Interviewer: The target is the toxin RelG from Microbacteriaceae: MTRYRVEFTAAAAEEIRKLDPQIRRRILAGVSELEREPRPHGVRKLAGYDNAWRVRIGDYRVLYEVIDDQVLVTVVRVAHRRDVYEI

The starting nanobody is: EVQLVESGGGLVQPGGSLTLSCAASGFNIGYVIFAWYRQAPGKKRELVAGITMLGRTKYMDSVKGRFTISRDNAKNSVYLQMNSLRAEDTAVYYCAAIEGMPPSGDDEKVYWGQGTLVTVSS

Predicted starting complex, target first:
């Protein structure tokens, strides 16, 4: 079976670092499952674009890209579904 | 507020080239997918090209190899280089920003510009 490497942008890593430890463990466990299945059941394809995906883990959303020719998943953002902050 | 302003449209002969620009403001464009759409009179709006947050691109079949989408996050801008233009490319071209994690819910949010007209005619 193909195993994808999972990496994080600096922004996503910062978002994960801010999480409560129990939530962070849950998010990281859910993200690690993308190694074997980068497009799990229930995943949302964004804008009909084959590279951009969003999964739900509890009350959080994880935005990521799949680069199949590099066997790579890059997590771009992790946010609570109700987070309305703008940067 | 979010704003997208297109420019660069105009009249060009078949085989010619144009560069469309889209200036974005009101959000951090590093977190969004950008796309160009076009709409000819009496037709549905269609996706022309898209570019992800990480720079991966997608093109409709009829423009592949002729059009190039790019983004410059430092200038908050997205571009569409259009080469080898044909009469069938005549349309109003719209820049779109697709935010995958909008504050108001589960659905993605699409922001649209006002459009710029491209006319390809001899």
């Amino acid at each position: 079976m193909t195993r994808y490497r999972v990496e994080f942008t600096a922004a996503a890593a910062e978002e994960i670092r801010k999480l409560d430890p129990q939530i962070r463990r849950r998010i990281l466990a859910g993200v690690s499952e993308l190694e074997r299945e980068p497009r799990p059941h229930g995943v949302r394809k964004l804008a009909g674009y084959d590279n951009a995906w969003r999964v739900r883990i509890g009350d959080y959303r994880v935005l990521y890209e799949v680069i199949d020719d590099q066997v790579l998943v890059t997590v771009v953002r992790v946010a609570h579904r109700r987070d309305v902050y703008e940067i | 507020e979010v704003q997208l302003v297109e420019s660069g449209g105009g009249l060009v002969q078949p085989g010619g080239s144009l560069t469309l620009s889209c200036a974005a403001s009101g959000f951090n464009i590093g977190y969004v997918i950008f796309a160009w759409y076009r709409q000819a009179p009496g037709k549905k709006r269609e996706l022309v090209a898209g570019i992800t947050m990480l720079g991966r691109t997608k093109y409709m079949d009829s423009v592949k190899g002729r059009f190039t989408i790019s983004r410059d996050n430092a200038k908050n801008s997205v571009y569409l280089q259009m080469n080898s233009l044909r009469a069938e490319d005549t349309a109003v071209y719209y820049c779109a920003a697709i935010e995958g994690m909008p504050p108001s819910g589960d659905d993605e949010k699409v922001y649209w510009g006002q459009g710029t007209l491209v006319t390809v005619s001899s």

Designer: All structures and binding outcomes here are computed predictions, not measurements.

Interviewer: Binder I33 rests against target L46, while T57 has no steady contact. Could I33W/T57Y boost predicted affinity?

Designer: No, it likely reduces binding. No reliable pose emerges. Tryptophan may be too bulky beside L46, though the two mutations aren't separated here.

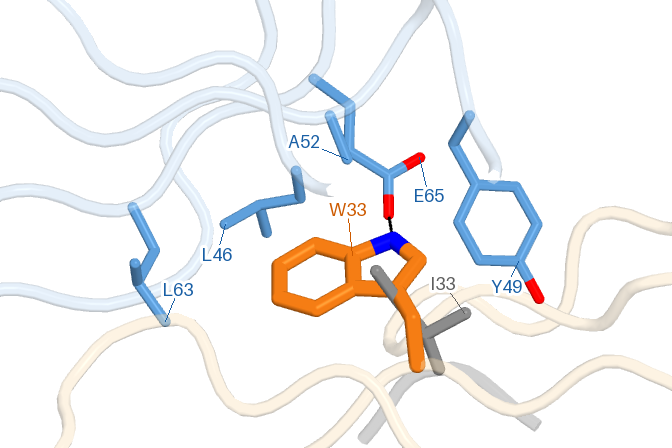
I33W near target L46 and Y49, with the old side chain gray, the new one orange and target residues blue. These views use one predicted model apiece and draw its polar contacts as dashes; only those that persist from model to model count as bonds in the text.

Interviewer: Binder T52 touches target Y49, L54 touches target T74 and V76, and both hydrogen-bond to target E65, L54 through a backbone bond. Is T52Y/L54F a poorer binder than the baseline?

Designer: Yes, it is predicted to be far poorer. Its placement is uncertain, perhaps because two aromatic rings crowd CDR2 around E65.

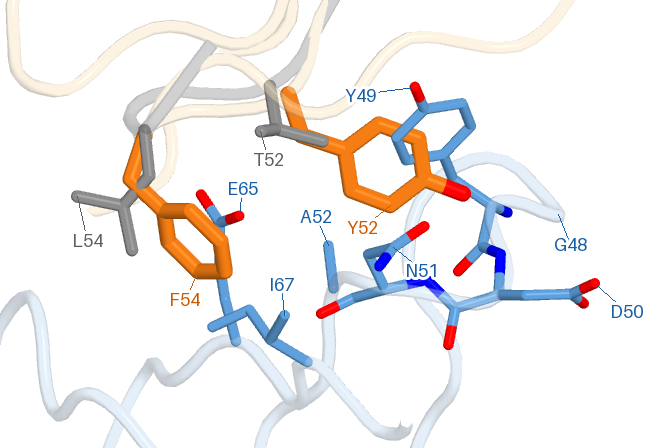
T52Y/L54F overlaid on the baseline pose, near target Y49, E65 and I67.

Interviewer: T52N/E99Q changes that same threonine and a glutamate with no lasting target contact. Is binding impaired?

Designer: Yes, predicted binding is impaired, with no clear pose. Asparagine is polar too, but its reach may not suit the bond to target E65.

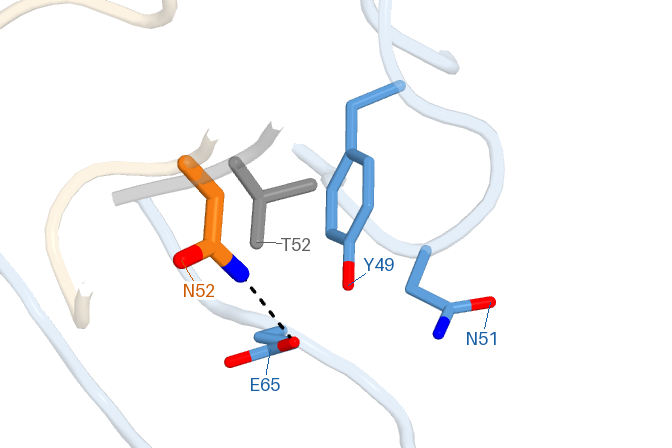
T52N beside target Y49, N51 and E65.

Interviewer: Binder P102 grazes target R54, and P103 leans on target V84. Does P102V/P103A gain or lose affinity?

Designer: Neither; predicted affinity is about level, so the baseline stays. V102 and A103 make backbone hydrogen bonds to target R61 and Y85, respectively. Neither proline ring seems essential.

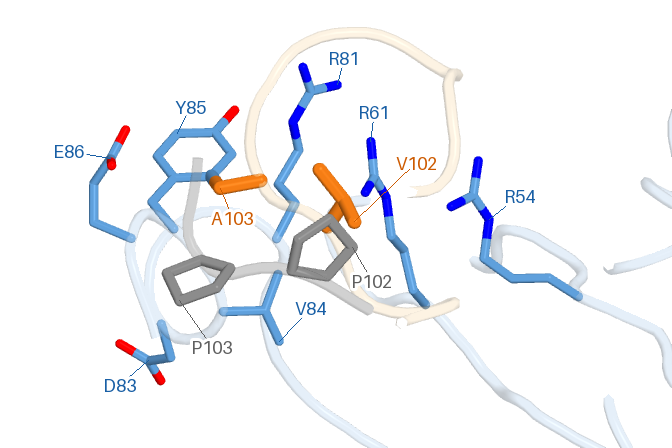
P102V/P103A near target R54, R61, V84 and Y85.

Interviewer: Binder I33 meets target L46, and G50 brushes target Y49. Could I33N/G50R strengthen binding?

Designer: No, predicted binding falls sharply, with no dependable pose. Asparagine may weaken a hydrophobic contact, and arginine may not fit where glycine sits.

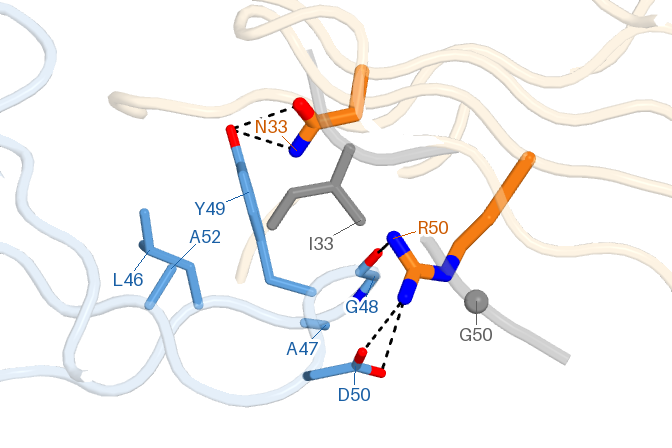
I33N/G50R near target L46 and Y49.

Interviewer: Binder L54 lies against target E65, T74 and V76, and M101 against target R61, L63, R77 and A79. Is L54K/M101W a poorer binder?

Designer: Yes, far poorer in the prediction, and it cannot be placed reliably. Lysine may suit the partly nonpolar surface badly, and tryptophan lacks methionine's flexibility.

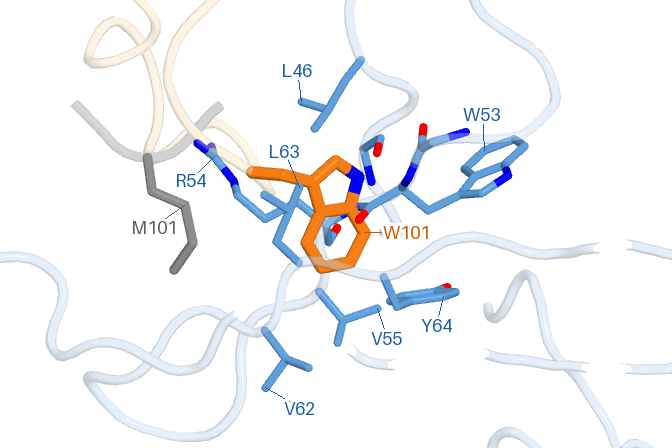
M101W overlaid on the baseline pose, near target L46, R54 and L63.

Interviewer: Binder Y31, in CDR1, skims target L63, while K109, in CDR3, has no steady partner. Is binding impaired by Y31D/K109I?

Designer: Not at all; predicted binding is enhanced, and this becomes the baseline. D31 only grazes target R77, and I109 makes no stable contact. The pose shifts, however, bringing binder I33, R56 and K58 against target G48, Y49 and D50, respectively. That reseating may explain the gain, but neither mutation can be credited alone.

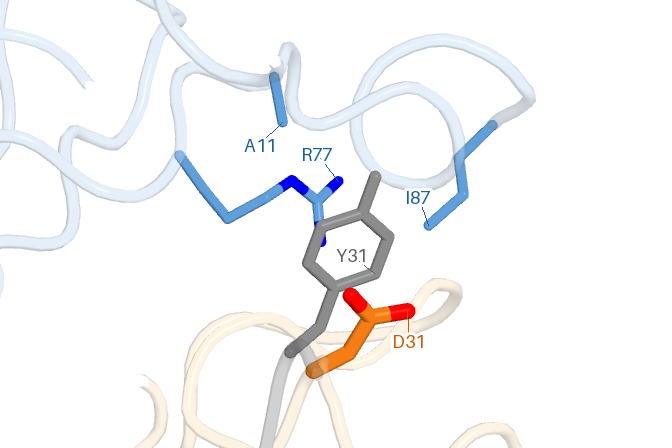
Y31D near target A11, R77 and I87.

Interviewer: Binder G105 has a backbone hydrogen bond to target R61, and D107 a salt bridge with target R44. Tell me whether G105Y/D107N gains or loses affinity.

Designer: It loses much of its predicted affinity. Y105 settles against target R56 and R61, but neutral N107 cannot keep the salt bridge, and the newly gained contacts disappear. Those losses probably outweigh the added packing.

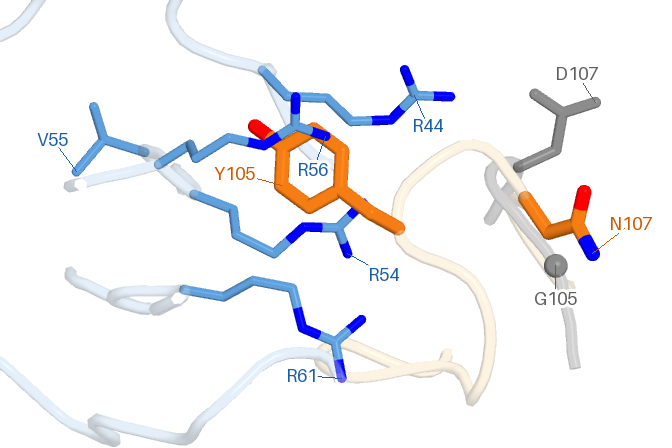
G105Y/D107N near target R44, R56 and R61, with the baseline overlaid on the new pose.

Interviewer: Binder M101 now touches target R54, R61, L63 and A79, while D107 pairs with target R44. Could M101E/D107W boost affinity?

Designer: No, binding is expected to drop greatly, and the pose is unresolved. Despite the nearby arginines, glutamate may be a poor substitute for nonpolar packing, and tryptophan cannot form a salt bridge.

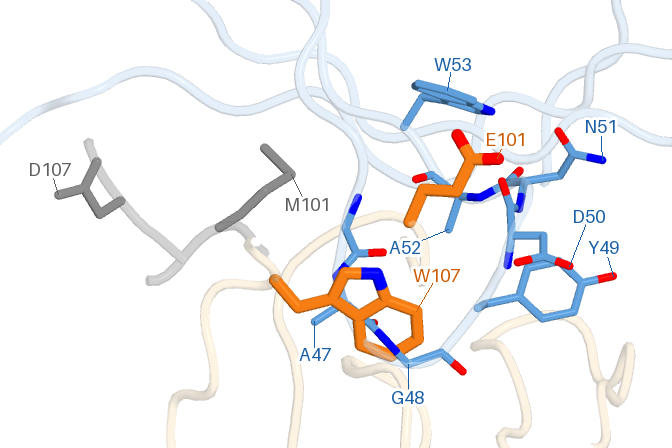
M101E/D107W overlaid on the baseline pose, near target L46, Y49 and W53.

Interviewer: Binder D31 grazes target R77. D106 has salt bridges with target R56 and R81 and a backbone bond to R54. Is D31Q/D106W a poorer binder?

Designer: Yes, it is computed to be far poorer. Q31 hydrogen-bonds to R77, and W106 lies against target R56, R61 and R81. But the contacts gained in the earlier shift vanish, suggesting that the binder sits less well.

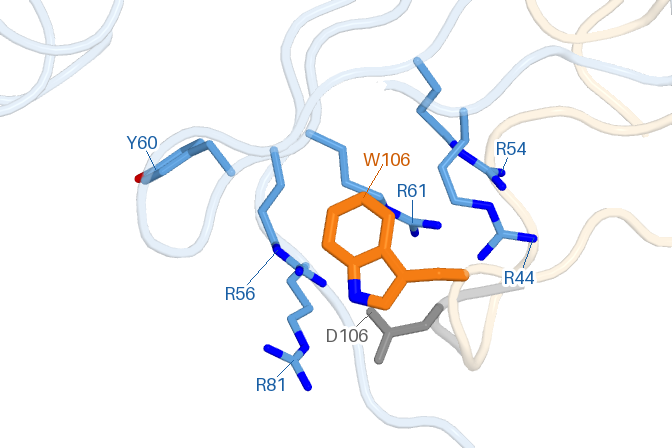
D106W among target R54, R56, R61 and R81.

Interviewer: Binder T57 and P103 lightly touch target Y49 and D83, respectively. Is binding impaired by T57Y/P103L?

Designer: No, predicted binding is roughly preserved, and the baseline stays. Y57 brushes Y49, and L103 skims target V84 and Y85, so both seem peripheral. This points to I33W as the likelier problem in the first variant.

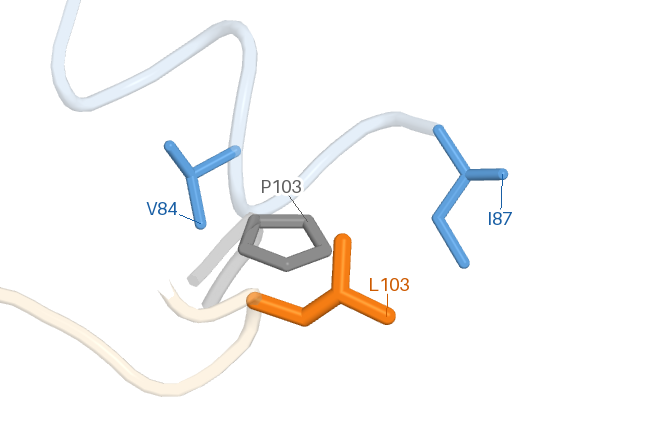
P103L near target V84 and I87.

Interviewer: Binder D31 just reaches target R77, while T52 touches target Y49 and both presses on and hydrogen-bonds to E65. Does D31T/T52S gain or lose affinity?

Designer: It gains predicted affinity and becomes the baseline. T31 still only grazes R77. S52 keeps the Y49 contact and the hydrogen bond without pressing on E65, and binder I33 now reaches Y49, although binder D106 loses its salt bridge to target R56. Shedding a methyl group may ease the fit, but T31 could contribute too.

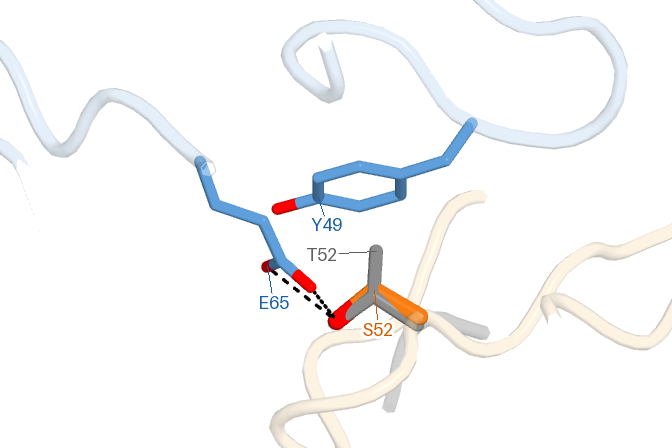
T52S beside target Y49 and E65.

Interviewer: Binder I33 now covers target L46, G48 and Y49, and S52 bonds to target E65. Could I33K/S52H improve binding?

Designer: No, predicted binding is much weaker, with no trustworthy pose. Burying a charge and crowding serine's small space are both plausible causes.

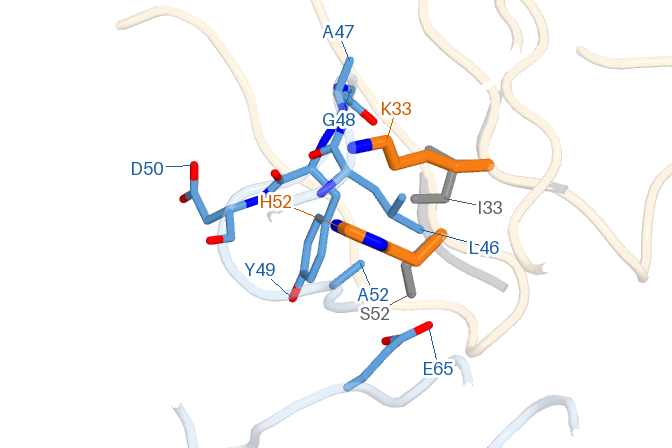
I33K/S52H overlaid on the baseline pose, near target L46, Y49 and E65.

Interviewer: Binder S52 bonds to target E65, while binder R56 hydrogen-bonds to target Y49 and touches I67. Is S52D/R56F a poorer binder?

Designer: Yes, far poorer as modelled, with no settled pose. Aspartate may repel E65, and phenylalanine's side chain cannot replace arginine's hydrogen bond.

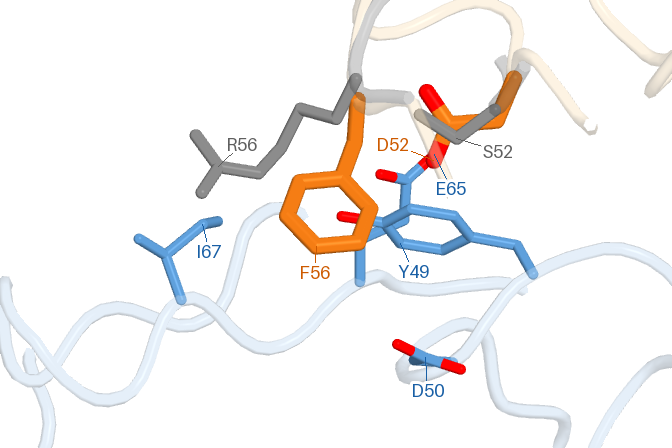
S52D/R56F overlaid on the baseline pose, near target Y49, E65 and I67.

Interviewer: Binder I33 and S52 both touch target Y49. Is binding impaired by I33V/S52R?

Designer: Yes, predicted binding is severely impaired, and placement is unclear. Arginine could complement target E65 in charge but is probably too long here. Valine may also give up some packing.

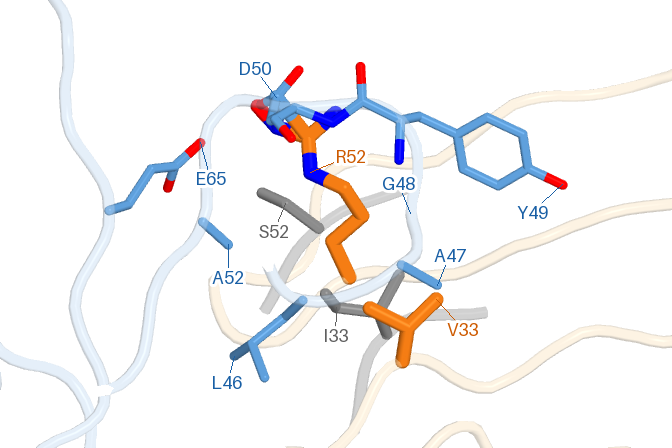
I33V/S52R near target L46, Y49 and E65.

Interviewer: Binder M101 spans target R61, L63 and R77 through A79, and D106 keeps its backbone bond to target R54. Tell me whether M101Y/D106Y gains or loses affinity.

Designer: It loses predicted affinity. Y101 hydrogen-bonds to the backbone of R61 and A79, but Y106 merely brushes R61, and binder M53 leaves target L63. Accommodating the rings may disturb neighbouring contacts.

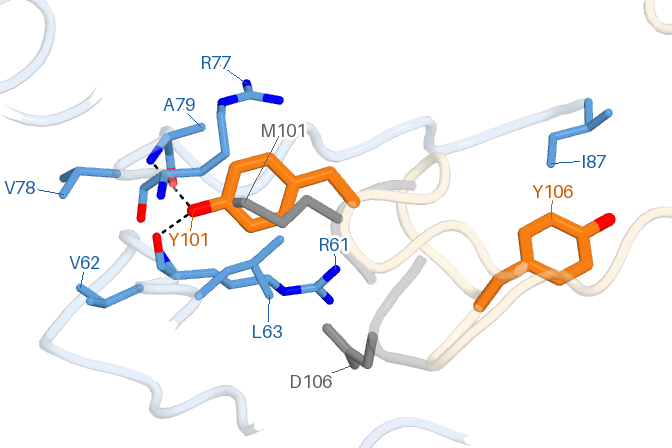
M101Y/D106Y near target R61, L63 and A79.

Interviewer: Binder M53 rests on target L63 and V76 with a backbone bond to E65, and D107 pairs with target R44. Could M53L/D107Y boost affinity?

Designer: No, a large loss is predicted, with no convincing pose. The missing salt bridge is again a suspect, though branched leucine may also fit poorly.

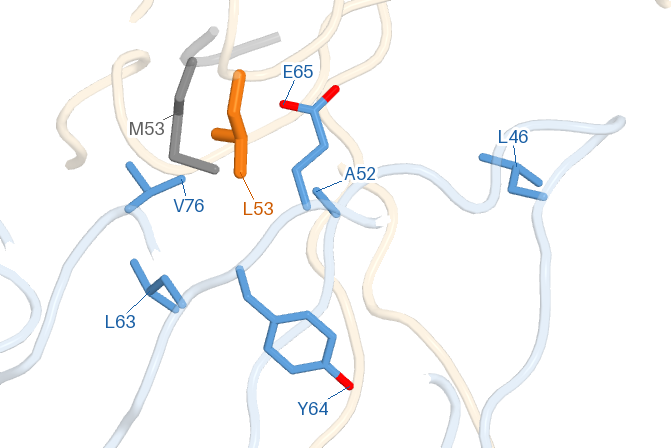
M53L near target L63, E65 and V76.

Interviewer: Binder G105 skims target R61, and D106 has that backbone bond to target R54. Is G105L/D106L a poorer binder than the baseline?

Designer: No, it is predicted to be about equivalent, so the baseline stays. L105 meets target R81 and L106 makes a backbone bond to R61, perhaps offsetting binder E108's lost contact with target L46. A charge at 106 seems dispensable here.

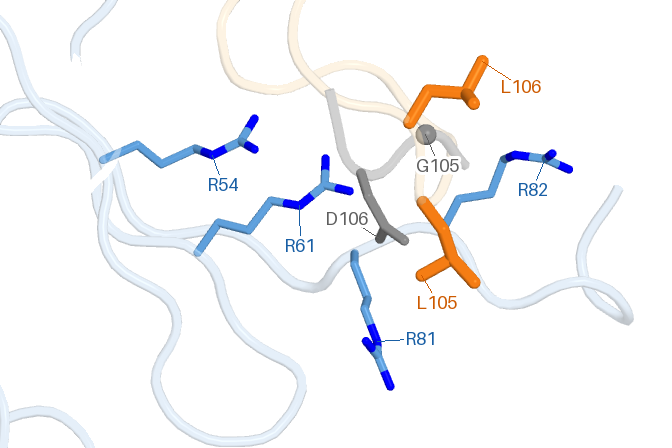
G105L/D106L near target R54, R61 and R81.

Interviewer: Which design is best overall?

Designer: The one carrying Y31T/T52S/K109I, which has a confident modelled interface and is predicted to bind far better than the start: EVQLVESGGGLVQPGGSLTLSCAASGFNIGTVIFAWYRQAPGKKRELVAGISMLGRTKYMDSVKGRFTISRDNAKNSVYLQMNSLRAEDTAVYYCAAIEGMPPSGDDEIVYWGQGTLVTVSS

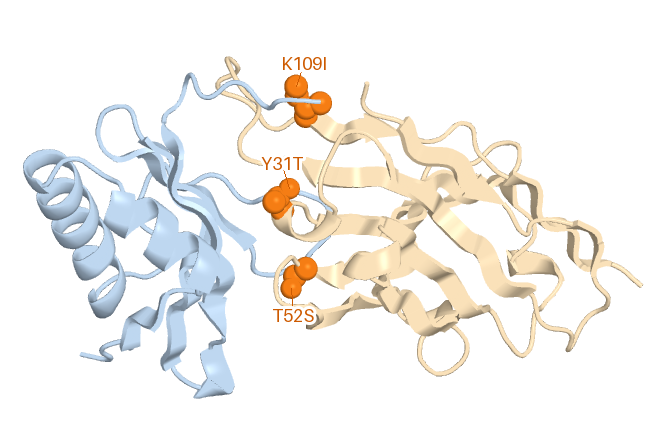
The final complex, with the target pale blue, the binder pale orange and the Y31T/T52S/K109I side chains as orange spheres.

Interviewer: What does this target want from a binder?

Designer: The predictions favor a small hydroxyl side chain at binder position 52, bonding to target E65. They favor hydrophobic packing around it: binder I33 on target L46 and Y49, M53 and L54 on target V76, and flexible M101 on target L63 and A79. Polar contacts complete the interface, with binder D107, K58 and R56 meeting target R44, D50 and Y49, respectively. Binder positions 57, 102 and 103 look tolerant, and 105 and 106 accept leucines together.

The predictions disfavor variants that enlarge or charge position 52, replace I33, L54, M101 or D107, or put aromatic rings at 105 or 106. Because the mutations come in pairs, each single-position preference remains an inference.